Client: The target is a bacterial DNA-binding protein: MDEPKMLDCLNKIRQVLKGMITREQVSDWAEIYVSSDDPEIDDDQVWDMLILLSGIDLKDSPHSYLHCADDLNDWIEKYQ

The starting nanobody, numbered sequentially like the target, is: QVQLQESGGGLVQAGGSLRLSCTTSGFVSSIIELSWFRQAPGEEREFVGRIDLLLDSIRYADSVKGRFTISRDNAKNTFYLQMNSLKTEDTAVYYCAARTRFSKELYWGQGTQVTVSS

Predicted structure:
Amino acid sequence: MDEPKMLDCLNKIRQVLKGMITREQVSDWAEIYVSSDDPEIDDDQVWDMLILLSGIDLKDSPHSYLHCADDLNDWIEKYQ
Amino acid sequence: QVQLQESGGGLVQAGGSLRLSCTTSGFVSSIIELSWFRQAPGEEREFVGRIDLLLDSIRYADSVKGRFTISRDNAKNTFYLQMNSLKTEDTAVYYCAARTRFSKELYWGQGTQVTVSS
Repeated sequence: MDEPKMLDCLNKIRQVLKGMITREQVSDWAEIYVSSDDPEIDDDQVWDMLILLSGIDLKDSPHSYLHCADDLNDWIEKYQ
Repeated sequence: QVQLQESGGGLVQAGGSLRLSCTTSGFVSSIIELSWFRQAPGEEREFVGRIDLLLDSIRYADSVKGRFTISRDNAKNTFYLQMNSLKTEDTAVYYCAARTRFSKELYWGQGTQVTVSS
């Protein structure tokens, strides 16, 4: 409902790293905005982060996520 | 949809160099990440390196840092892996993969064989 802020996005990543929520839950949340016809996201950096988050649960094999924990920490570092 | 085609593989002596190409076609403007992976017979697929077009950053696996370099030529829609100081353990089929902004899956090329002889 409310437009997400960068802090909201970064906190989702931190929660994944701490095992508090799943990558699939974060992807589903970000997809609400990324797949919208009119997402109403004014901040281009928040938009880019939502696109990254929509793929946080992608796998490069049946047993391995595409992005490791170091990738996720890099996402945080880039935008904090 | 995007299509990827690897090329440039072959036989090379240890210490040598080789450049792999990944030519992208289709809806290439939707691509936000390009990655190289490799797989030797009987082994699991291994990450080699990635360029993230949204973060404008490149990451390499520790095993290839300082020897391999990723670059691209946007005019040719081509993503490169320059491999220097090749070792026999670099022998593998090399794959490129793309993530697009709306896909739930990666798009994969069919692979190109690299064989490093001593």

Consultant: All structures and binding outcomes here are computational predictions, and none has been measured.

Client: The first step is S103R in the binder's CDR3, where serine only grazes target L58. What happens?

Consultant: Predicted binding is about the same. Arginine finds no lasting partner and binder F102 loses contact with target V34. The starting design remains the current lead.

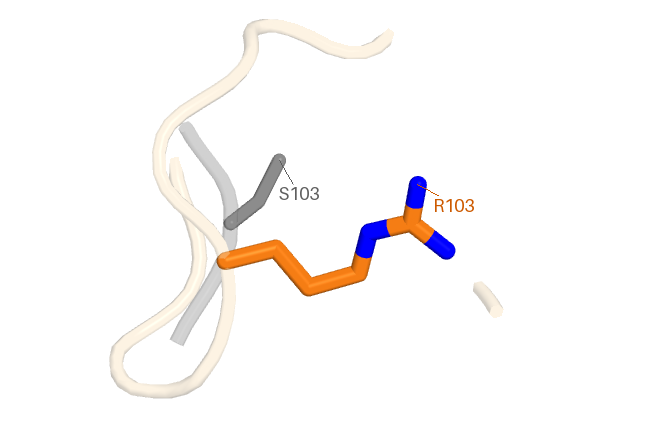
Binder replacement S103R, with the old side chain gray and the new one orange; target residues, blue in other close-ups, are too distant to appear. Here and below, any dashes link polar atoms that lie close in one sampled model; the discussion ignores those that don't recur across predictions.

Client: What about S103T, at that same spot beside target L58?

Consultant: Again, computed binding hardly moves, so serine stays. Threonine makes no stable contact either, and the same V34 contact goes, suggesting that position 103 is peripheral.

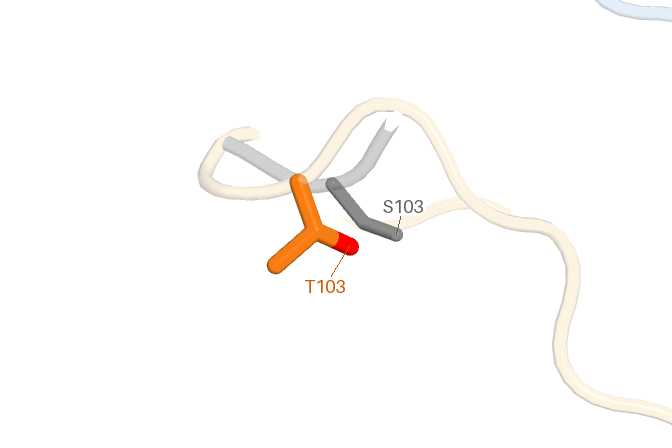
Binder replacement S103T, with no target residue near enough to draw.

Client: In CDR2, binder L55 rests against target L52, W75, K78 and Y79, and its backbone hydrogen-bonds to K78. How does L55E fare?

Consultant: Predicted binding is far weaker. Glutamate retains only packing against K78, and binder L54 loses target I51. Placing a charge in this largely hydrophobic patch is probably costly.

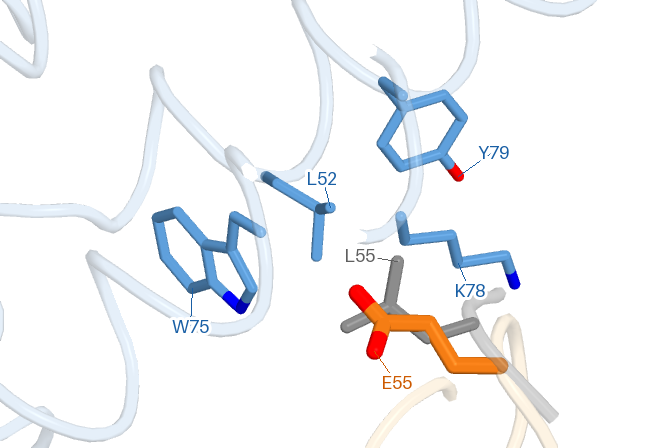
Binder L55E beside target L52, W75, K78 and Y79.

Client: Binder L106, in CDR3, lies against target loop residues D60 and L66. What does L106D do?

Consultant: It is computed to be strongly unfavorable, and no reliable binding arrangement emerges. Aspartate would plausibly repel D60 while giving up nonpolar contact with L66.

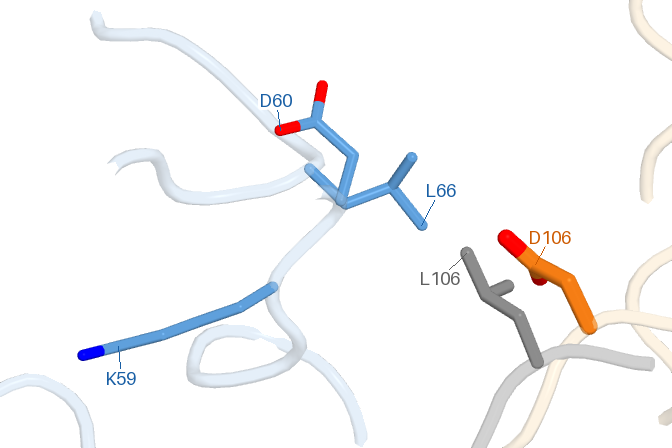
Binder L106D near target K59, D60 and L66.

Client: Next come D52R and L55G together. Binder D52 just brushes target L52 and W75, while L55 covers the hydrophobic patch.

Consultant: The pair makes predicted binding much weaker and leaves the binder's placement uncertain. Losing the leucine side chain could explain this, but the arginine's share cannot be separated.

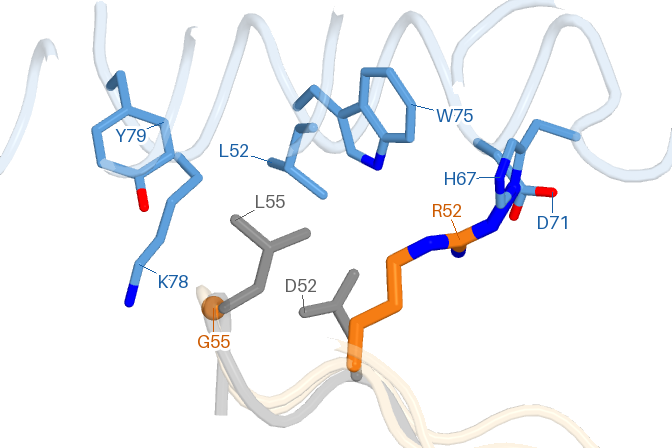
Binder D52R and L55G with target L52, H67, D71, W75, K78 and Y79.

Client: And R50S with E105F? Binder R50 forms a salt bridge with target D71, touches L66 and hydrogen-bonds to its backbone. Binder E105 skims target L58.

Consultant: Computed binding is far weaker, with no dependable model of the complex. The loss of arginine's polar bonds is a likely cause, though phenylalanine may contribute.

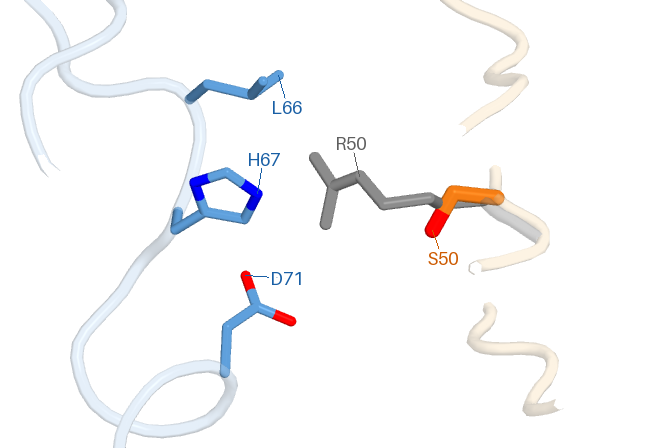
Binder R50S, overlaid on the earlier design's pose, with target L66, H67 and D71.

Client: How about E105D with L106Y? Binder E105 scarcely reaches target L58, and L106 leans on target D60 and L66.

Consultant: That combination is computed to be very unfavorable, and its contacts cannot be assigned reliably. Tyrosine may be too bulky for the leucine's place, but neither replacement is isolated.

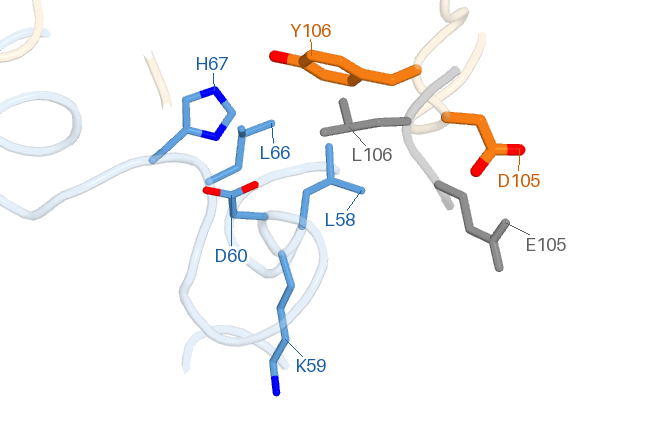
Binder E105D and L106Y near target L58, K59, D60, L66 and H67.

Client: What if R50M alone replaces the arginine that bonds to target D71 and L66?

Consultant: Predicted binding is much weaker, and the binder has no well-defined position. Methionine is long and flexible but offers neither the salt bridge nor the hydrogen bond, so arginine's charged tip appears to matter.

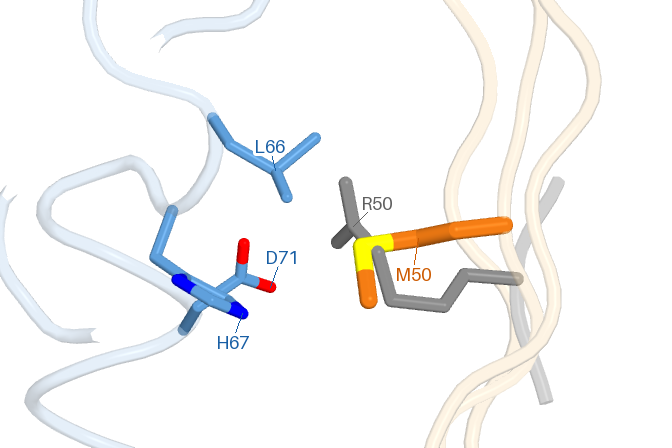
Binder R50M beside target L66, H67 and D71.

Client: L55G with L106S changes two binder leucines, one on the patch around target W75, the other on target D60 and L66. What follows?

Consultant: Computed binding weakens sharply, without a trustworthy arrangement. Nonpolar packing is presumably lost at both sites, though their separate costs are unknown. The starting design is still the current lead.

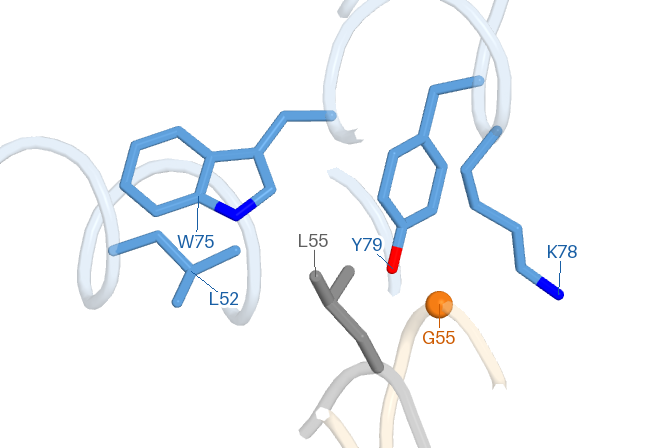
Binder L55G facing target L52, W75, K78 and Y79.

Client: Now R99L with R101E, in CDR3. Binder R99 touches target L58 and hydrogen-bonds to S54 and the backbones of I51 and L52. Binder R101 lightly meets target W47 and I51.

Consultant: Predicted binding is stronger, and both replacements enter the current lead. L99 keeps the L58 contact without the hydrogen bonds, while E101 settles against I51. Leucine may suit these nonpolar surroundings better than a charge, but neither replacement can take the credit alone.

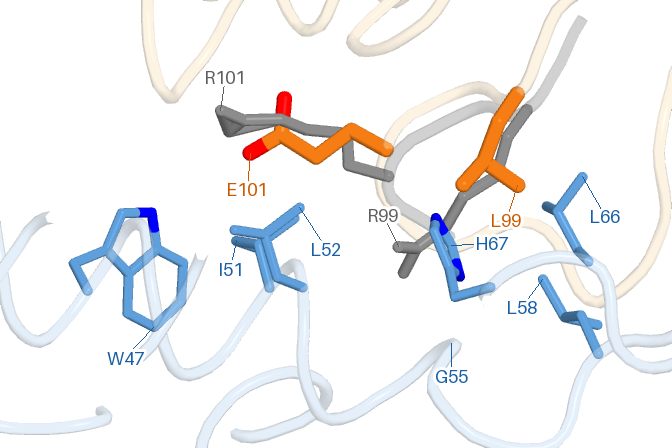
Binder R99L and R101E with target residues including W47, I51, L52 and L58.

Client: With binder L99 now against target L58, what does L99Y give?

Consultant: It is computed to be unfavorable, so leucine stays. Tyrosine touches target L58, L66 and H67 and hydrogen-bonds to the backbone of G55. Those added contacts do not explain the decline; perhaps the ring crowds the site.

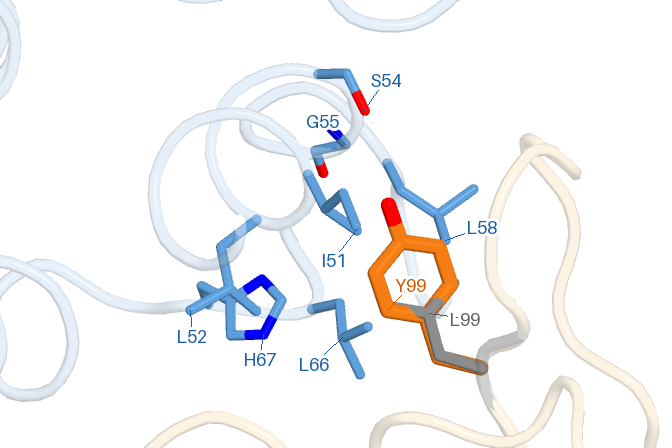
Binder L99Y among target residues including G55, L58, L66 and H67.

Client: And L55I, where the binder's leucine meets target L52, W75, K78 and Y79?

Consultant: Predicted binding is essentially unchanged, and the current lead stands. Isoleucine holds all those partners except L52, while binder R59 loses its bonds to target D70 and D74. The patch seems to accept another hydrophobic side chain of similar size.

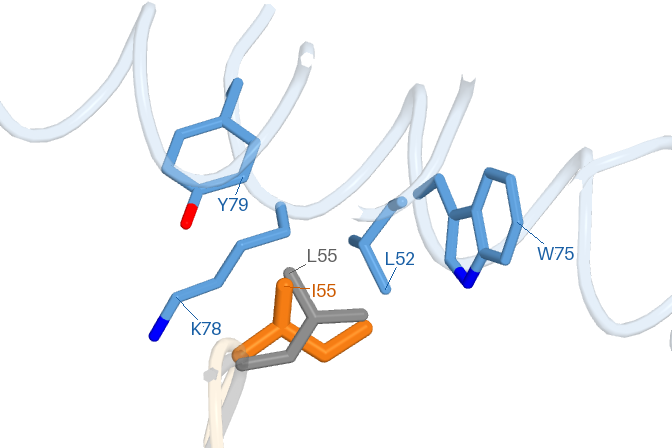
Binder L55I against target L52, W75, K78 and Y79.

Client: Suppose L55I, on that same patch, comes with L99A, which shortens the side chain touching target L58?

Consultant: There is little difference in computed binding, and neither is kept. I55 still meets target W75, K78 and Y79, but A99 hardly reaches L58. New contacts, including binder I32 with target I51 and binder K104 with target S27, may compensate.

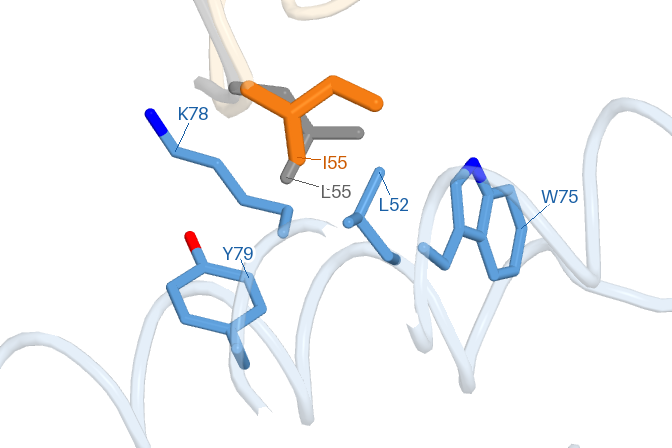
Binder L55I from the paired replacement, with target L52, W75, K78 and Y79.

Client: In the current lead, binder F102 in CDR3 contacts target V34, W47 and I51. What about F102Y?

Consultant: The replacement is computed to be roughly neutral, so phenylalanine remains. Tyrosine has no persistent target contact, which suggests that this ring's packing contributes little.

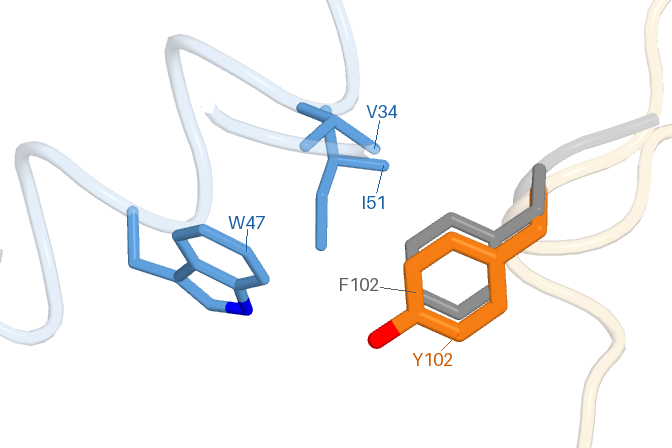
Binder F102Y near target V34, W47 and I51.

Client: Binder S57, in CDR2, has no regular partner on the target. How does S57I do?

Consultant: It gives stronger predicted binding and joins the current lead. Isoleucine lies against target D74 and K78, probably using the carbon portions of their side chains, and binder D52 now rests on target L52. That packing apparently outweighs the loss of binder R59's bonds to target D70 and D74 and binder E101's contact with target I51.

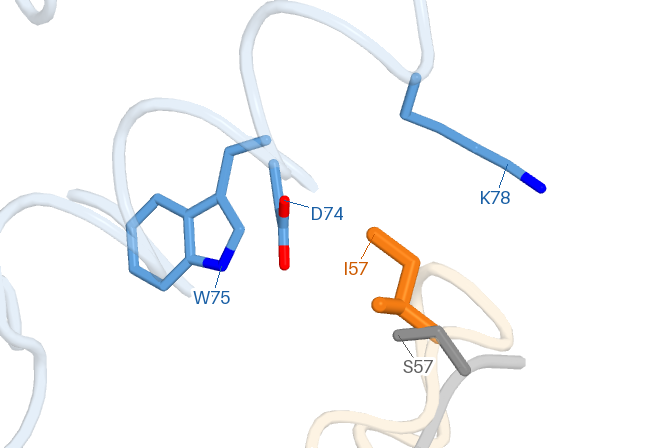
Binder S57I beside target D74, W75 and K78.

Client: Given that binder D52 now touches target L52, what happens with D52L?

Consultant: Predicted binding stays level, and the replacement is not carried forward. The new leucine reaches target W75 as well as target L52, so extra hydrophobic contact here seems insufficient for a gain.

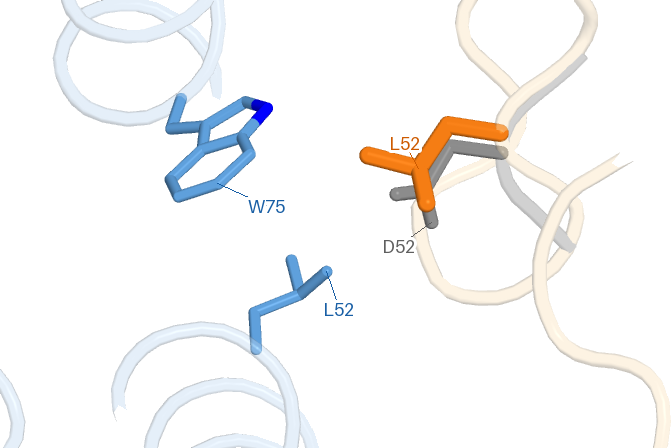
Binder D52L with target L52 and W75.

Client: And D52N, replacing the same aspartate against target L52?

Consultant: This step is computed to be favorable and becomes the current lead. Asparagine touches the same residue, so the contacts do not explain it. Since leucine brings no gain, the benefit may lie in removing the charge while keeping a small polar group.

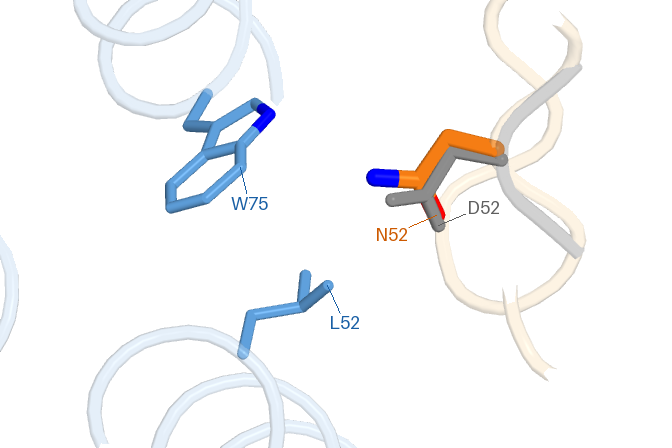
Binder D52N next to target L52 and W75.

Client: What does R50G do? Binder R50 still bonds to target D71 and the backbone of L66.

Consultant: Predicted binding is weaker, so arginine is retained. Glycine makes no sustained contact, although binder E44 now touches target H63. As with methionine, the missing polar bonds are the likely cost.

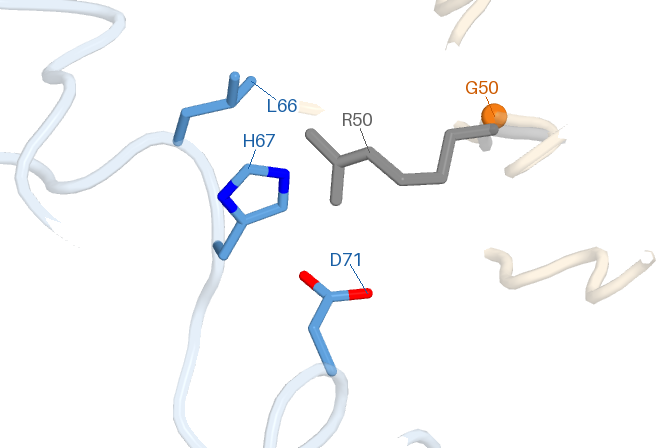
Binder R50G near target L66, H67 and D71.

Client: Which design ranks best overall?

Consultant: The one carrying D52N, S57I, R99L and R101E. Its predicted binding is far stronger than the starting design's, and its interface is modelled with confidence: QVQLQESGGGLVQAGGSLRLSCTTSGFVSSIIELSWFRQAPGEEREFVGRINLLLDIIRYADSVKGRFTISRDNAKNTFYLQMNSLKTEDTAVYYCAALTEFSKELYWGQGTQVTVSS

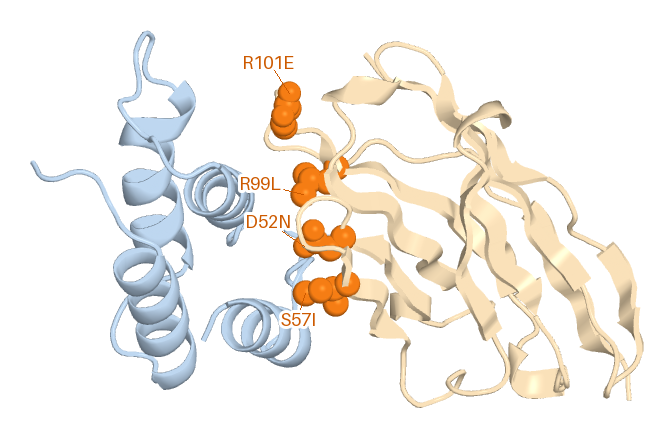
The whole final complex, with the target pale blue, the binder pale orange and the side chains that differ from the start as orange spheres.

Client: So what does this target want from a binder?

Consultant: The predictions favor hydrophobic cover over its helices, flanked by specific polar bonds. Binder position 55 suits leucine or isoleucine against target W75 and Y79, with binder L54 alongside on target I51 and L52. Arginine is preferred at binder position 50, bridging target D71 and the L66 backbone, as are asparagine at 52 and isoleucine at 57.

In CDR3, the predictions favor L99 paired with E101, on target L58 and I51, and leucine at 106 against target D60 and L66. Binder E33 also meets target H67, binder R59 pairs with target D71, and framework residues F37 and W108 touch target D60, though no step varies them. Binder positions 102 and 103 look tolerant.

The replacements computed to be unfavorable suggest what to avoid in the binder: acidic side chains at 55 or 106, loss of arginine at 50, and a bulky tyrosine at 99, even though it adds contacts.